User: I want to learn what makes a nanobody fit one particular surface: a patch of two helices and a loop on Msr2443, a protein from Mesorhizobium. What does that surface look like, and how does the binder cover it?
Target, Msr2443: MSEPTVAQATESIYASLRADNADIDVHIATLKAALAREGTKQAVFDPTKLAQNNRQGRKLMQAYFRQRGVSVSFSN
Starting nanobody: QVQLQESGGGLVQPGGSLRLSCAASGDVSSIDIMGWYRQSPGKQRELVATIESNGYTDHVYSVKGRFTISRENAKNAWYLQMNSLKPEDTGVYYCHALLRRFRQSWGQGTQVTVSS

Structure prediction before any mutation:
């Protein structure tokens, strides 16, 4: 069983957001592990794929993920 | 579930001060980030300030140096000290909590009016 890549964990986050945040905290932990394995400092998300695509939603996401050890930035 | 109740709003002259309070009840251990938002007439609700469980605070540029968010863990409460108030600070102020499972809870809002 291969471990999820940063890209795969990112897609799991998008899917969770569409499914009423199902298992979101588990997916954040998976993303953290993937970032560490790949040596990537930040997870990059496409803001058009977020459930709340506005400045306040992005700031909340960044803060929530940071408390869980994941630095988030946004494309575009 | 978390219930939030604001207090401390009112009418104040420009240059004056107000202290807003938010009291949380219910599943308060689920609160990760505490905050204040405001909504002026005809505008969207906007972030004013946040305080994280580890003590980090953030304030939007327009209130920096004038407003201070703080918390009192023993009372499950957080506060917004508003100094040097301006007419453009007028609006409905909402306390806000970001919870586990990336959920949000909102207060009912308290009116702040800055007018001579």
């Amino acid at each position: 069983m291969s471990e999820p890549t940063v890209a795969q964990a990112t897609e799991s986050i998008y899917a969770s957001l569409r499914a009423d945040n199902a298992d979101i905290d588990v997916h954040i932990a998976t993303l953290k592990a993937a970032l560490a394995r790949e040596g990537t400092k930040q997870a990059v998300f496409d803001p058009t794929k977020l459930a709340q695509n506005n400045r306040q939603g992005r700031k909340l996401m960044q803060a929530y993920f940071r408390q869980r050890g994941v630095s988030v930035s946004f494309s575009n | 579930q978390v219930q939030l109740q604001e207090s401390g709003g009112g009418l104040v002259q420009p240059g004056g001060s107000l202290r807003l309070s938010c009291a949380a009840s219910g599943d308060v251990s689920s609160i990760d980030i505490m905050g204040w938002y405001r909504q002026s007439p005809g505008k969207q609700r906007e972030l004013v300030a946040t305080i994280e469980s580890n003590g980090y605070t953030d304030h939007v540029y327009s209130v920096k140096g004038r407003f201070t968010i703080s918390r009192e863990n023993a009372k499950n409460a957080w506060y917004l000290q508003m100094n040097s108030l301006k007419p453009e600070d007028t609006g409905v102020y909402y306390c806000h909590a970001l919870l586990r499972r990336f959920r949000q809870s909102w207060g009912q809002g308290t009116q702040v009016t800055v007018s001579s």

Advisor: The target's patch has a greasy center, L17, L60, M61 and Y64, ringed by charge. K59, R66 and R68 are positive, while D20 and D25 are negative. D20 and N21 sit in a loop; the rest is helical.

The binder's CDR3 covers the center. Its F102 packs on L17, N21, L60, M61 and Y64, with H96 and L98 beside it, and R103 pairs with D20. CDR1 and CDR2 cover the positive side: D32 pairs with R68, E52 with R66 and D58 with K59. Binder residues are numbered straight along the chain.

Structures and binding effects alike are computed, taken from a structure prediction model's scoring of the interface, not measured. Whether any of these designs really binds is unknown.

User: Start with D32L + I33S + H96R. D32 also makes a backbone hydrogen bond to target Q67, I33 packs on A63, and H96 packs on L60. Would you expect this mutant to loosen the binder's hold on the target?

Advisor: Yes, the predicted hold loosens greatly, so the starting design remains the current lead. The model places none of the three new residues with confidence. Losing D32's negative charge beside R68 may contribute, but the changes can't be separated.

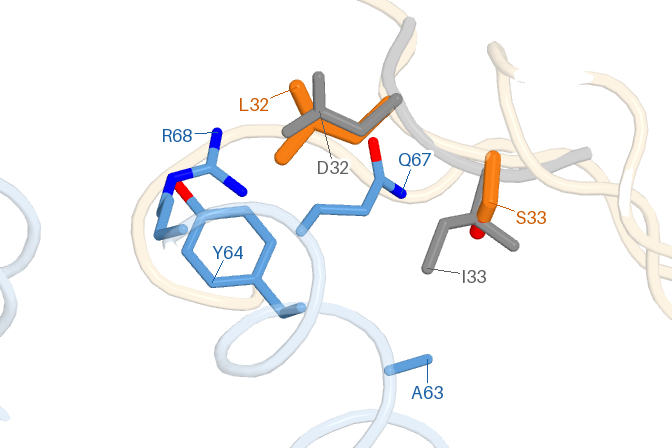
D32L and I33S near target residues A63, Y64, Q67 and R68, with old side chains gray, new ones orange and the target blue, laid onto the earlier design's pose. Dashes in these pictures mark polar contacts in a single prediction; the discussion ignores those that don't recur across predictions.

User: Now R101S, in CDR3. R101's side chain hydrogen-bonds to the backbone of D20 and packs on N21, while its own backbone bonds to N21, D25 and Y64. Keep or toss, binding-wise?

Advisor: Toss; predicted binding worsens. S101 keeps all three backbone hydrogen bonds but loses the side chain's contacts with D20 and N21. Serine is probably too short to replace them, and D32's backbone bond to Q67 disappears too.

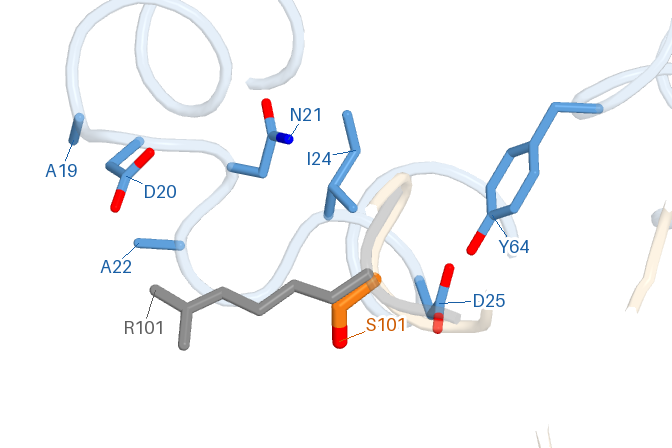
R101S beside target residues D20, N21, D25 and Y64.

User: Next, D32N + S53G + R103H. D32 pairs with R68, S53 hydrogen-bonds to Q67, and R103 forms a salt bridge with D20. Is this mutant harmful or helpful to the complex?

Advisor: Harmful, by prediction. N32 packs on Y64 and bonds to Q67, but being neutral it can't pair with R68. G53 hardly reaches Q67. H103 bonds to D20's backbone and packs on N21 without the salt bridge. Lost charge pairing is a plausible cause, though no single change can be blamed.

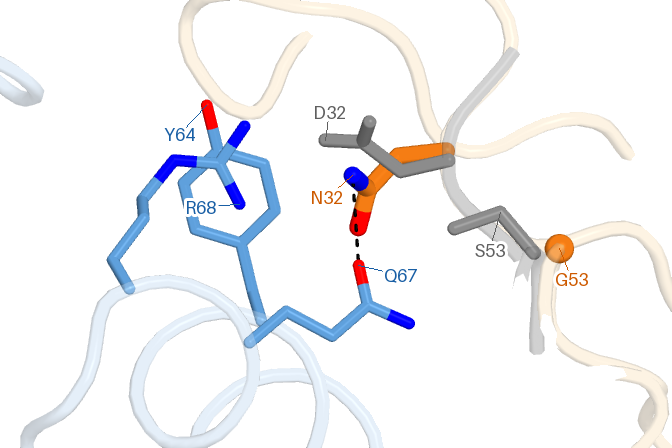
D32N and S53G near target residues Y64, Q67 and R68.

User: Back to position 101, with R101G. The current lead still has R101, with its side chain on D20 and N21. What's the binding verdict?

Advisor: Favorable: stronger binding is predicted, and G101 is carried forward. Glycine keeps the backbone bonds to D25 and Y64 but gives up the one to N21 and all side-chain contact, while neighboring R103 now packs on D20. Removing bulk may help R103 settle there, but the contacts don't fully explain why glycine succeeds where small serine doesn't.

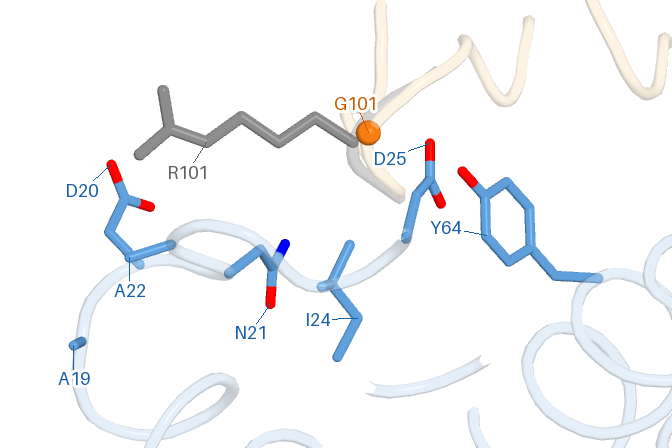
R101G beside target residues D20, N21, D25 and Y64.

User: In the current lead, D32 packs on Y64 and pairs with R68, I33 packs on A63, and Y56 in CDR2 has no steady target contact. What is the expected affinity change for the D32A + I33V + Y56R variant?

Advisor: An increase, so all three changes join the current lead. A32 still packs on Y64 and V33 on A63. R56 packs on R66, despite both being positively charged. The salt bridge to R68 is gone, so it seems dispensable in this combination. The contacts don't show which change brings the gain.

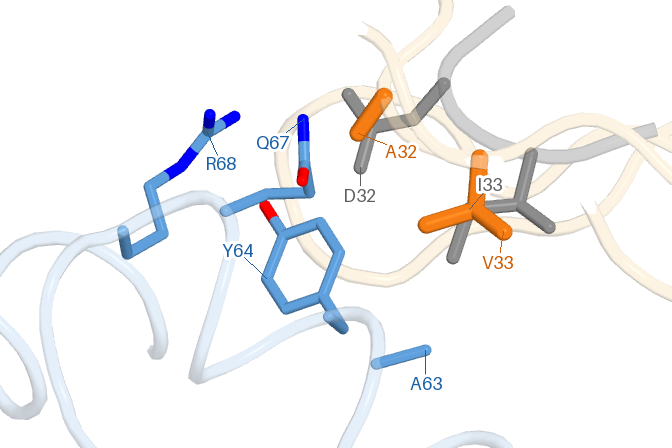
D32A and I33V near target residues A63, Y64, Q67 and R68.

User: Take V33L + R56S + R103A. V33 packs on A63, R56 on R66, and R103 holds D20 by a salt bridge and a hydrogen bond to its backbone. If these were the only differences from the current lead, would binding remain the same?

Advisor: No, it would be expected to decrease. L33 still packs on A63, but S56 has no steady contact and A103 only grazes N21. The uncharged alanine can't pair with D20, a likely part of the loss, though the changes came together.

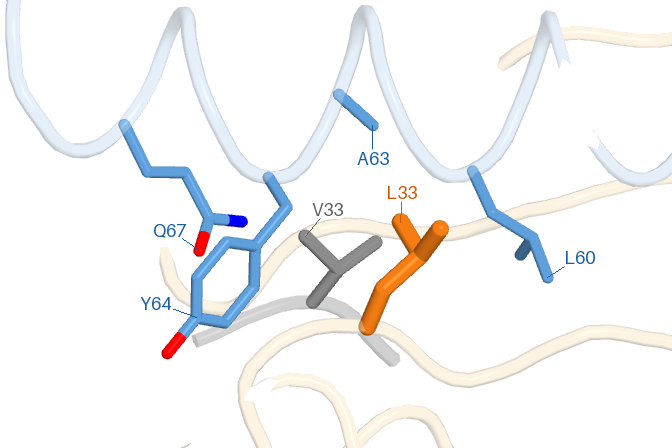
V33L near target residues L60, A63, Y64 and Q67.

User: What about A32G + F102Y + R103Q? A32 packs on Y64, F102 fills the greasy center, and R103 pairs with D20. Would you expect that to loosen the hold?

Advisor: Yes, the predicted hold loosens. G32 swaps its packing for a backbone bond to Q67. Y102 keeps its backbone bonds to N21 and Y64 but no longer packs on L60. Q103 makes only slight contact with D20 and N21. Neutral glutamine can't form the salt bridge, which may be one reason among several.

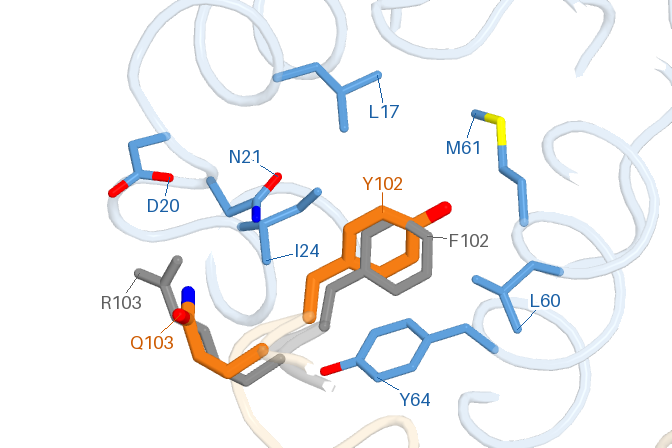
F102Y and R103Q near target residues L17, D20, N21, L60, M61 and Y64.

User: F102R changes one residue only. F102 packs on L17, N21, L60, M61 and Y64, and its backbone bonds to N21 and Y64. Keep or toss?

Advisor: Toss; predicted binding worsens greatly. The model finds no reliable placement for R102. With no other change involved, the loss belongs to this one: a charged side chain probably suits that greasy center poorly.

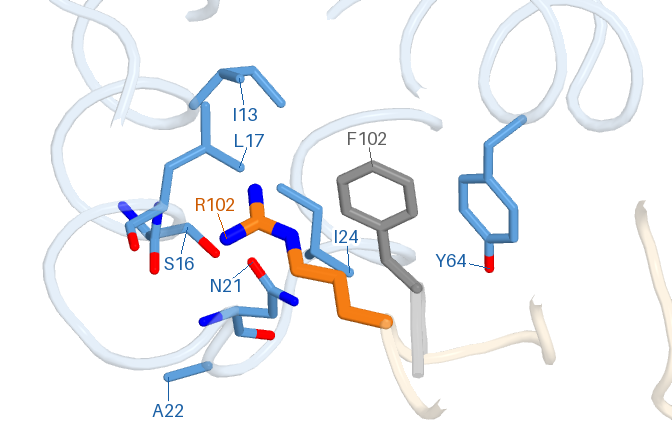
F102R, laid onto the earlier design's pose, near target residues L17, N21, I24 and Y64.

User: Then S53D + H96Q + R103E. S53 hydrogen-bonds to Q67, H96 packs on L60, and R103 pairs with D20. Harmful or helpful to the complex?

Advisor: Harmful, and the predicted loss is large. D53 and Q96 barely meet their old partners, and E103 just brushes N21. E103 also sets a negative charge where the target's D20 is negative, a likely contributor, though the mutant doesn't isolate it.

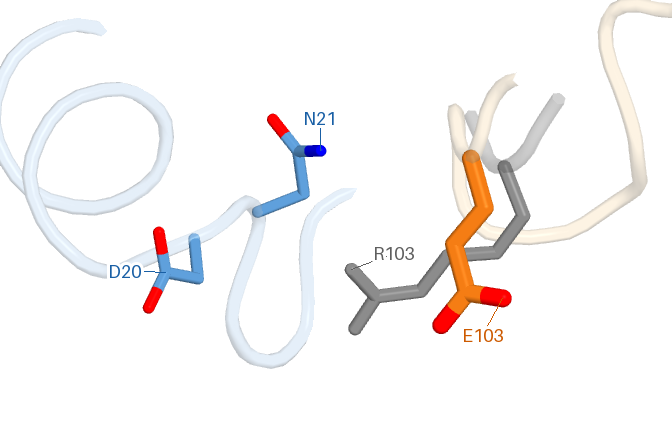
R103E beside target residues D20 and N21.

User: Consider E52Q + L98M + G101V. E52 forms a salt bridge with R66 and packs on A63 and Q67, L98 packs on L60 and Y64, and G101's backbone bonds to D25 and Y64. What's the binding verdict?

Advisor: Unfavorable: much weaker binding is predicted. None of the three new residues is placed with confidence. Q52 is neutral and can't pair with R66, which may matter, but the blame can't be divided.

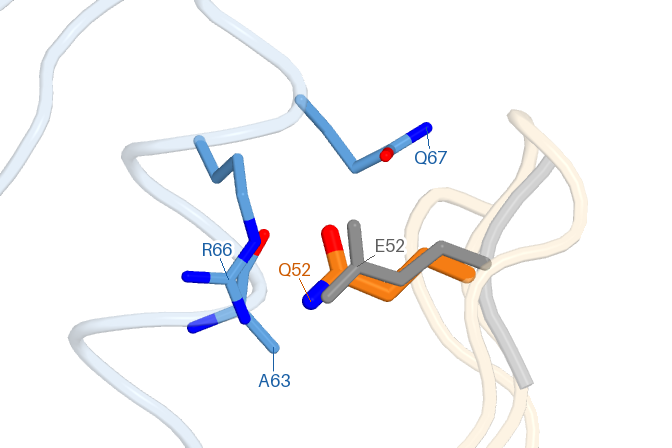
E52Q, laid onto the earlier design's pose, near target residues A63, R66 and Q67.

User: Now S53Q + L99I. S53 hydrogen-bonds to Q67, and L99 in CDR3 only grazes Y64. What is the expected affinity change?

Advisor: An increase, and both changes are carried forward. Oddly, Q53 makes no steady target contact, and I99 grazes Y64 just as L99 did. The contacts don't explain the gain, but they suggest the S53 bond to Q67 isn't essential.

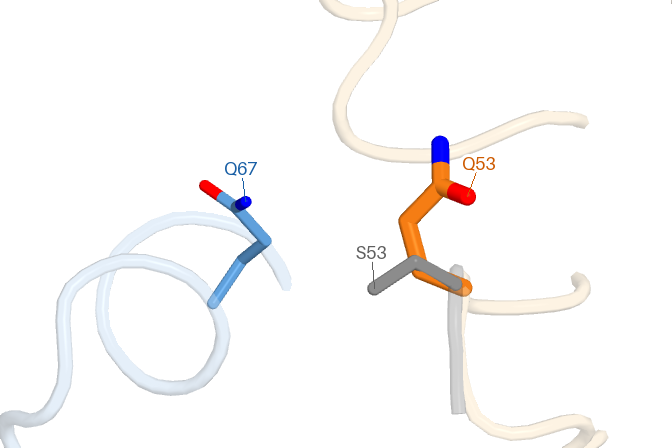
S53Q beside target residue Q67.

User: E52M stands alone. In the current lead, E52 packs on A63 and R66 and pairs with R66. If this were the only difference, would binding remain the same?

Advisor: No, it would be expected to decrease greatly. M52 packs on R66 and Q67, but it has no charge to pair with R66, the likeliest reason for the loss. H96 also stops packing on L60.

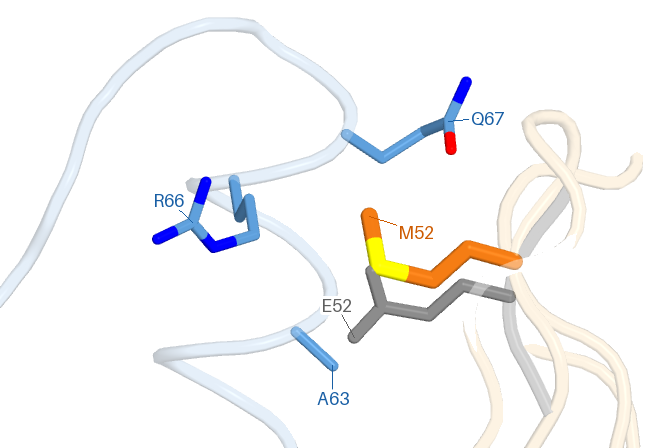
E52M near target residues A63, R66 and Q67.

User: Try E52L + F102Y. E52 is as before, and F102 now reaches I24 as well as L17, N21, L60, M61 and Y64. Would this loosen the hold?

Advisor: Yes, the predicted hold loosens. L52 still packs on A63 and R66, but without the salt bridge. Y102 gains a hydrogen bond to M61's backbone yet stops packing on I24 and L60. The lost charge pair is again a plausible factor, with tyrosine's share unresolved.

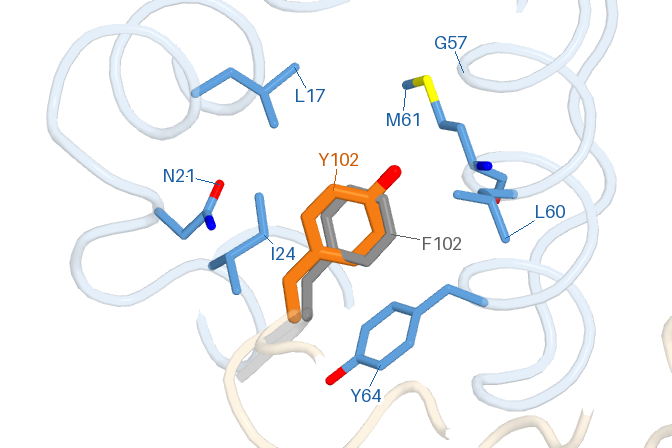
F102Y near target residues L17, N21, I24, L60, M61 and Y64.

User: R100M + F102W + R103F, all in CDR3: keep or toss? R100 sits near R68, like charge facing like, while F102 fills the center and R103 pairs with D20.

Advisor: Toss; predicted binding worsens greatly. No new residue gets a confident placement. Tryptophan is aromatic but larger than phenylalanine, and F103 can't pair with D20; either could contribute.

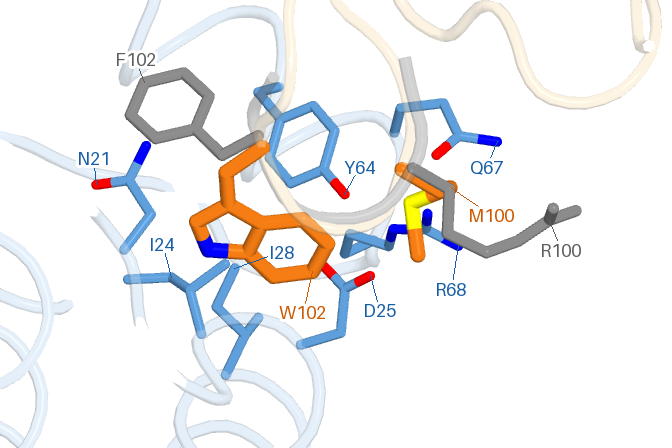
F102W and R100M, laid onto the earlier design's pose, near target residues N21, D25, Y64 and R68.

User: Next, R56L + F102L. R56 packs on R66, and F102 holds the center. Is this harmful or helpful?

Advisor: Harmful, by prediction. L56 still packs on R66. L102 keeps the backbone bonds to N21 and Y64 but loses its packing on L17, L60 and M61. Leucine is smaller than phenylalanine and not aromatic, so it may fill the center less well.

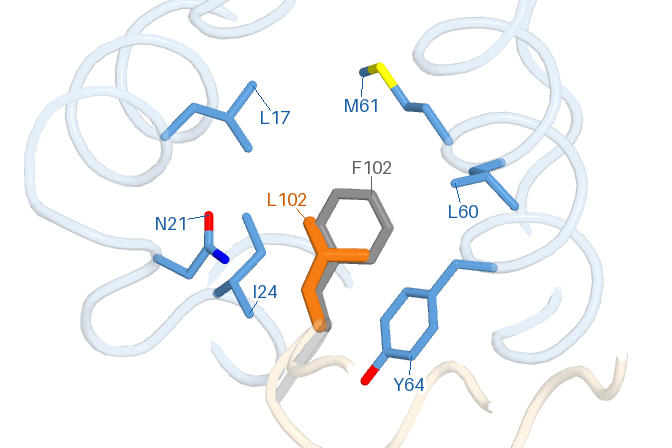
F102L near target residues L17, N21, I24, L60, M61 and Y64.

User: And E52S + R100T? E52 pairs with R66, and R100 sits near the like-charged R68. What's the binding verdict?

Advisor: Unfavorable: weaker binding is predicted. S52 merely brushes Q67, and T100 touches D25, Y64 and R68 only lightly. Easing the R100–R68 repulsion doesn't rescue the mutant, perhaps because the E52–R66 pair is lost.

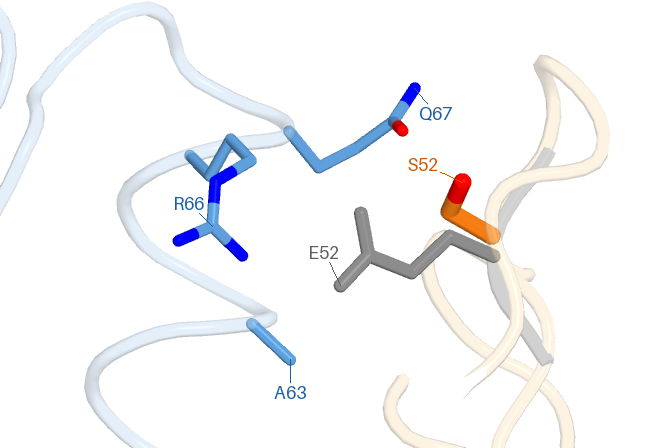
E52S near target residues A63, R66 and Q67.

User: Consider A32H + I99T + R100Y. A32 packs on Y64 and Q67, I99 grazes Y64, and R100 is near R68. What is the expected affinity change?

Advisor: A decrease. H32 actually gains contacts, packing on Y64, Q67 and R68 and hydrogen-bonding to R68. T99 and Y100 make only light contact. The contacts don't explain the loss.

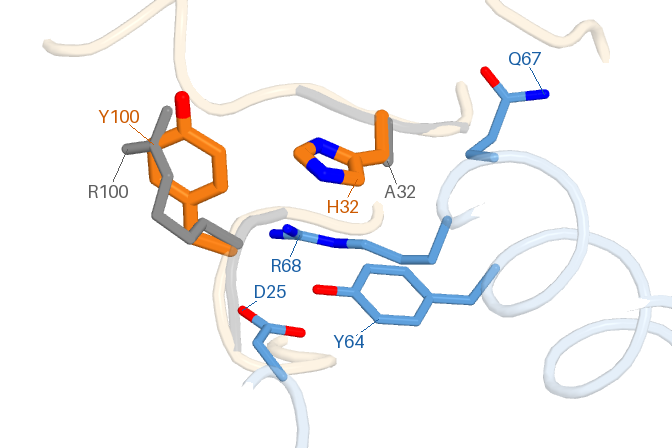
A32H and R100Y near target residues D25, Y64, Q67 and R68.

User: Which design ends up on top, and what does this target want from a binder?

Advisor: The best is the S53Q + L99I mutant, which also carries D32A, I33V, Y56R and R101G. Its binding is predicted to be far stronger than the starting design's.
Final nanobody: QVQLQESGGGLVQPGGSLRLSCAASGDVSSIAVMGWYRQSPGKQRELVATIEQNGRTDHVYSVKGRFTISRENAKNAWYLQMNSLKPEDTGVYYCHALIRGFRQSWGQGTQVTVSS

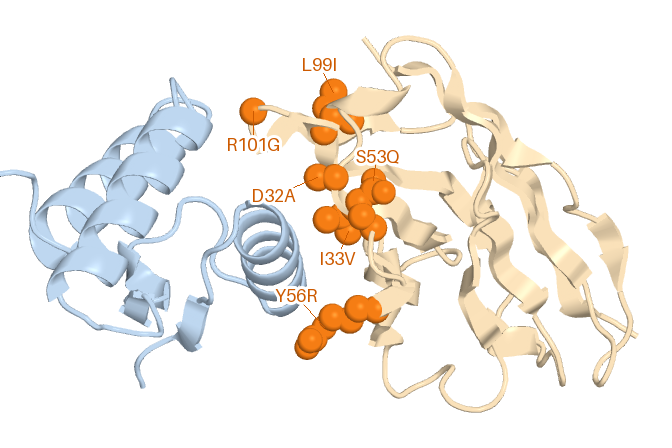
The whole final complex, target pale blue and binder pale orange, with the changed side chains as orange spheres.

The predictions favor an aromatic, uncharged side chain at binder position 102, specifically phenylalanine, against L17, L60, M61 and Y64. Arginine alone is very costly there; tyrosine, tryptophan and leucine appear only in weaker mutants, always with other changes.

They also favor glutamate at 52, facing R66. Methionine alone is very costly, and glutamine, leucine and serine all come with losses. At 103, arginine suits D20; every replacement falls in a weaker mutant, though never by itself.

At 101, glycine beats both arginine and serine in direct comparisons. At 33, a small greasy residue such as valine suits A63. Alanine at 32 and arginine at 56 arrive in a winning combination, so their separate worth is unsettled, as is that of Q53 and I99. H96, L98 and R100 are best left alone for now, since their replacements appear only in weaker mixed mutants. D58, paired with K59, is untested.

What to avoid, then, is charge in the greasy center, loss of the negative charge facing R66, and, more tentatively, loss of the positive charge facing D20. Nor is a longer contact list a safe guide: G101 gives up contacts and is still favored.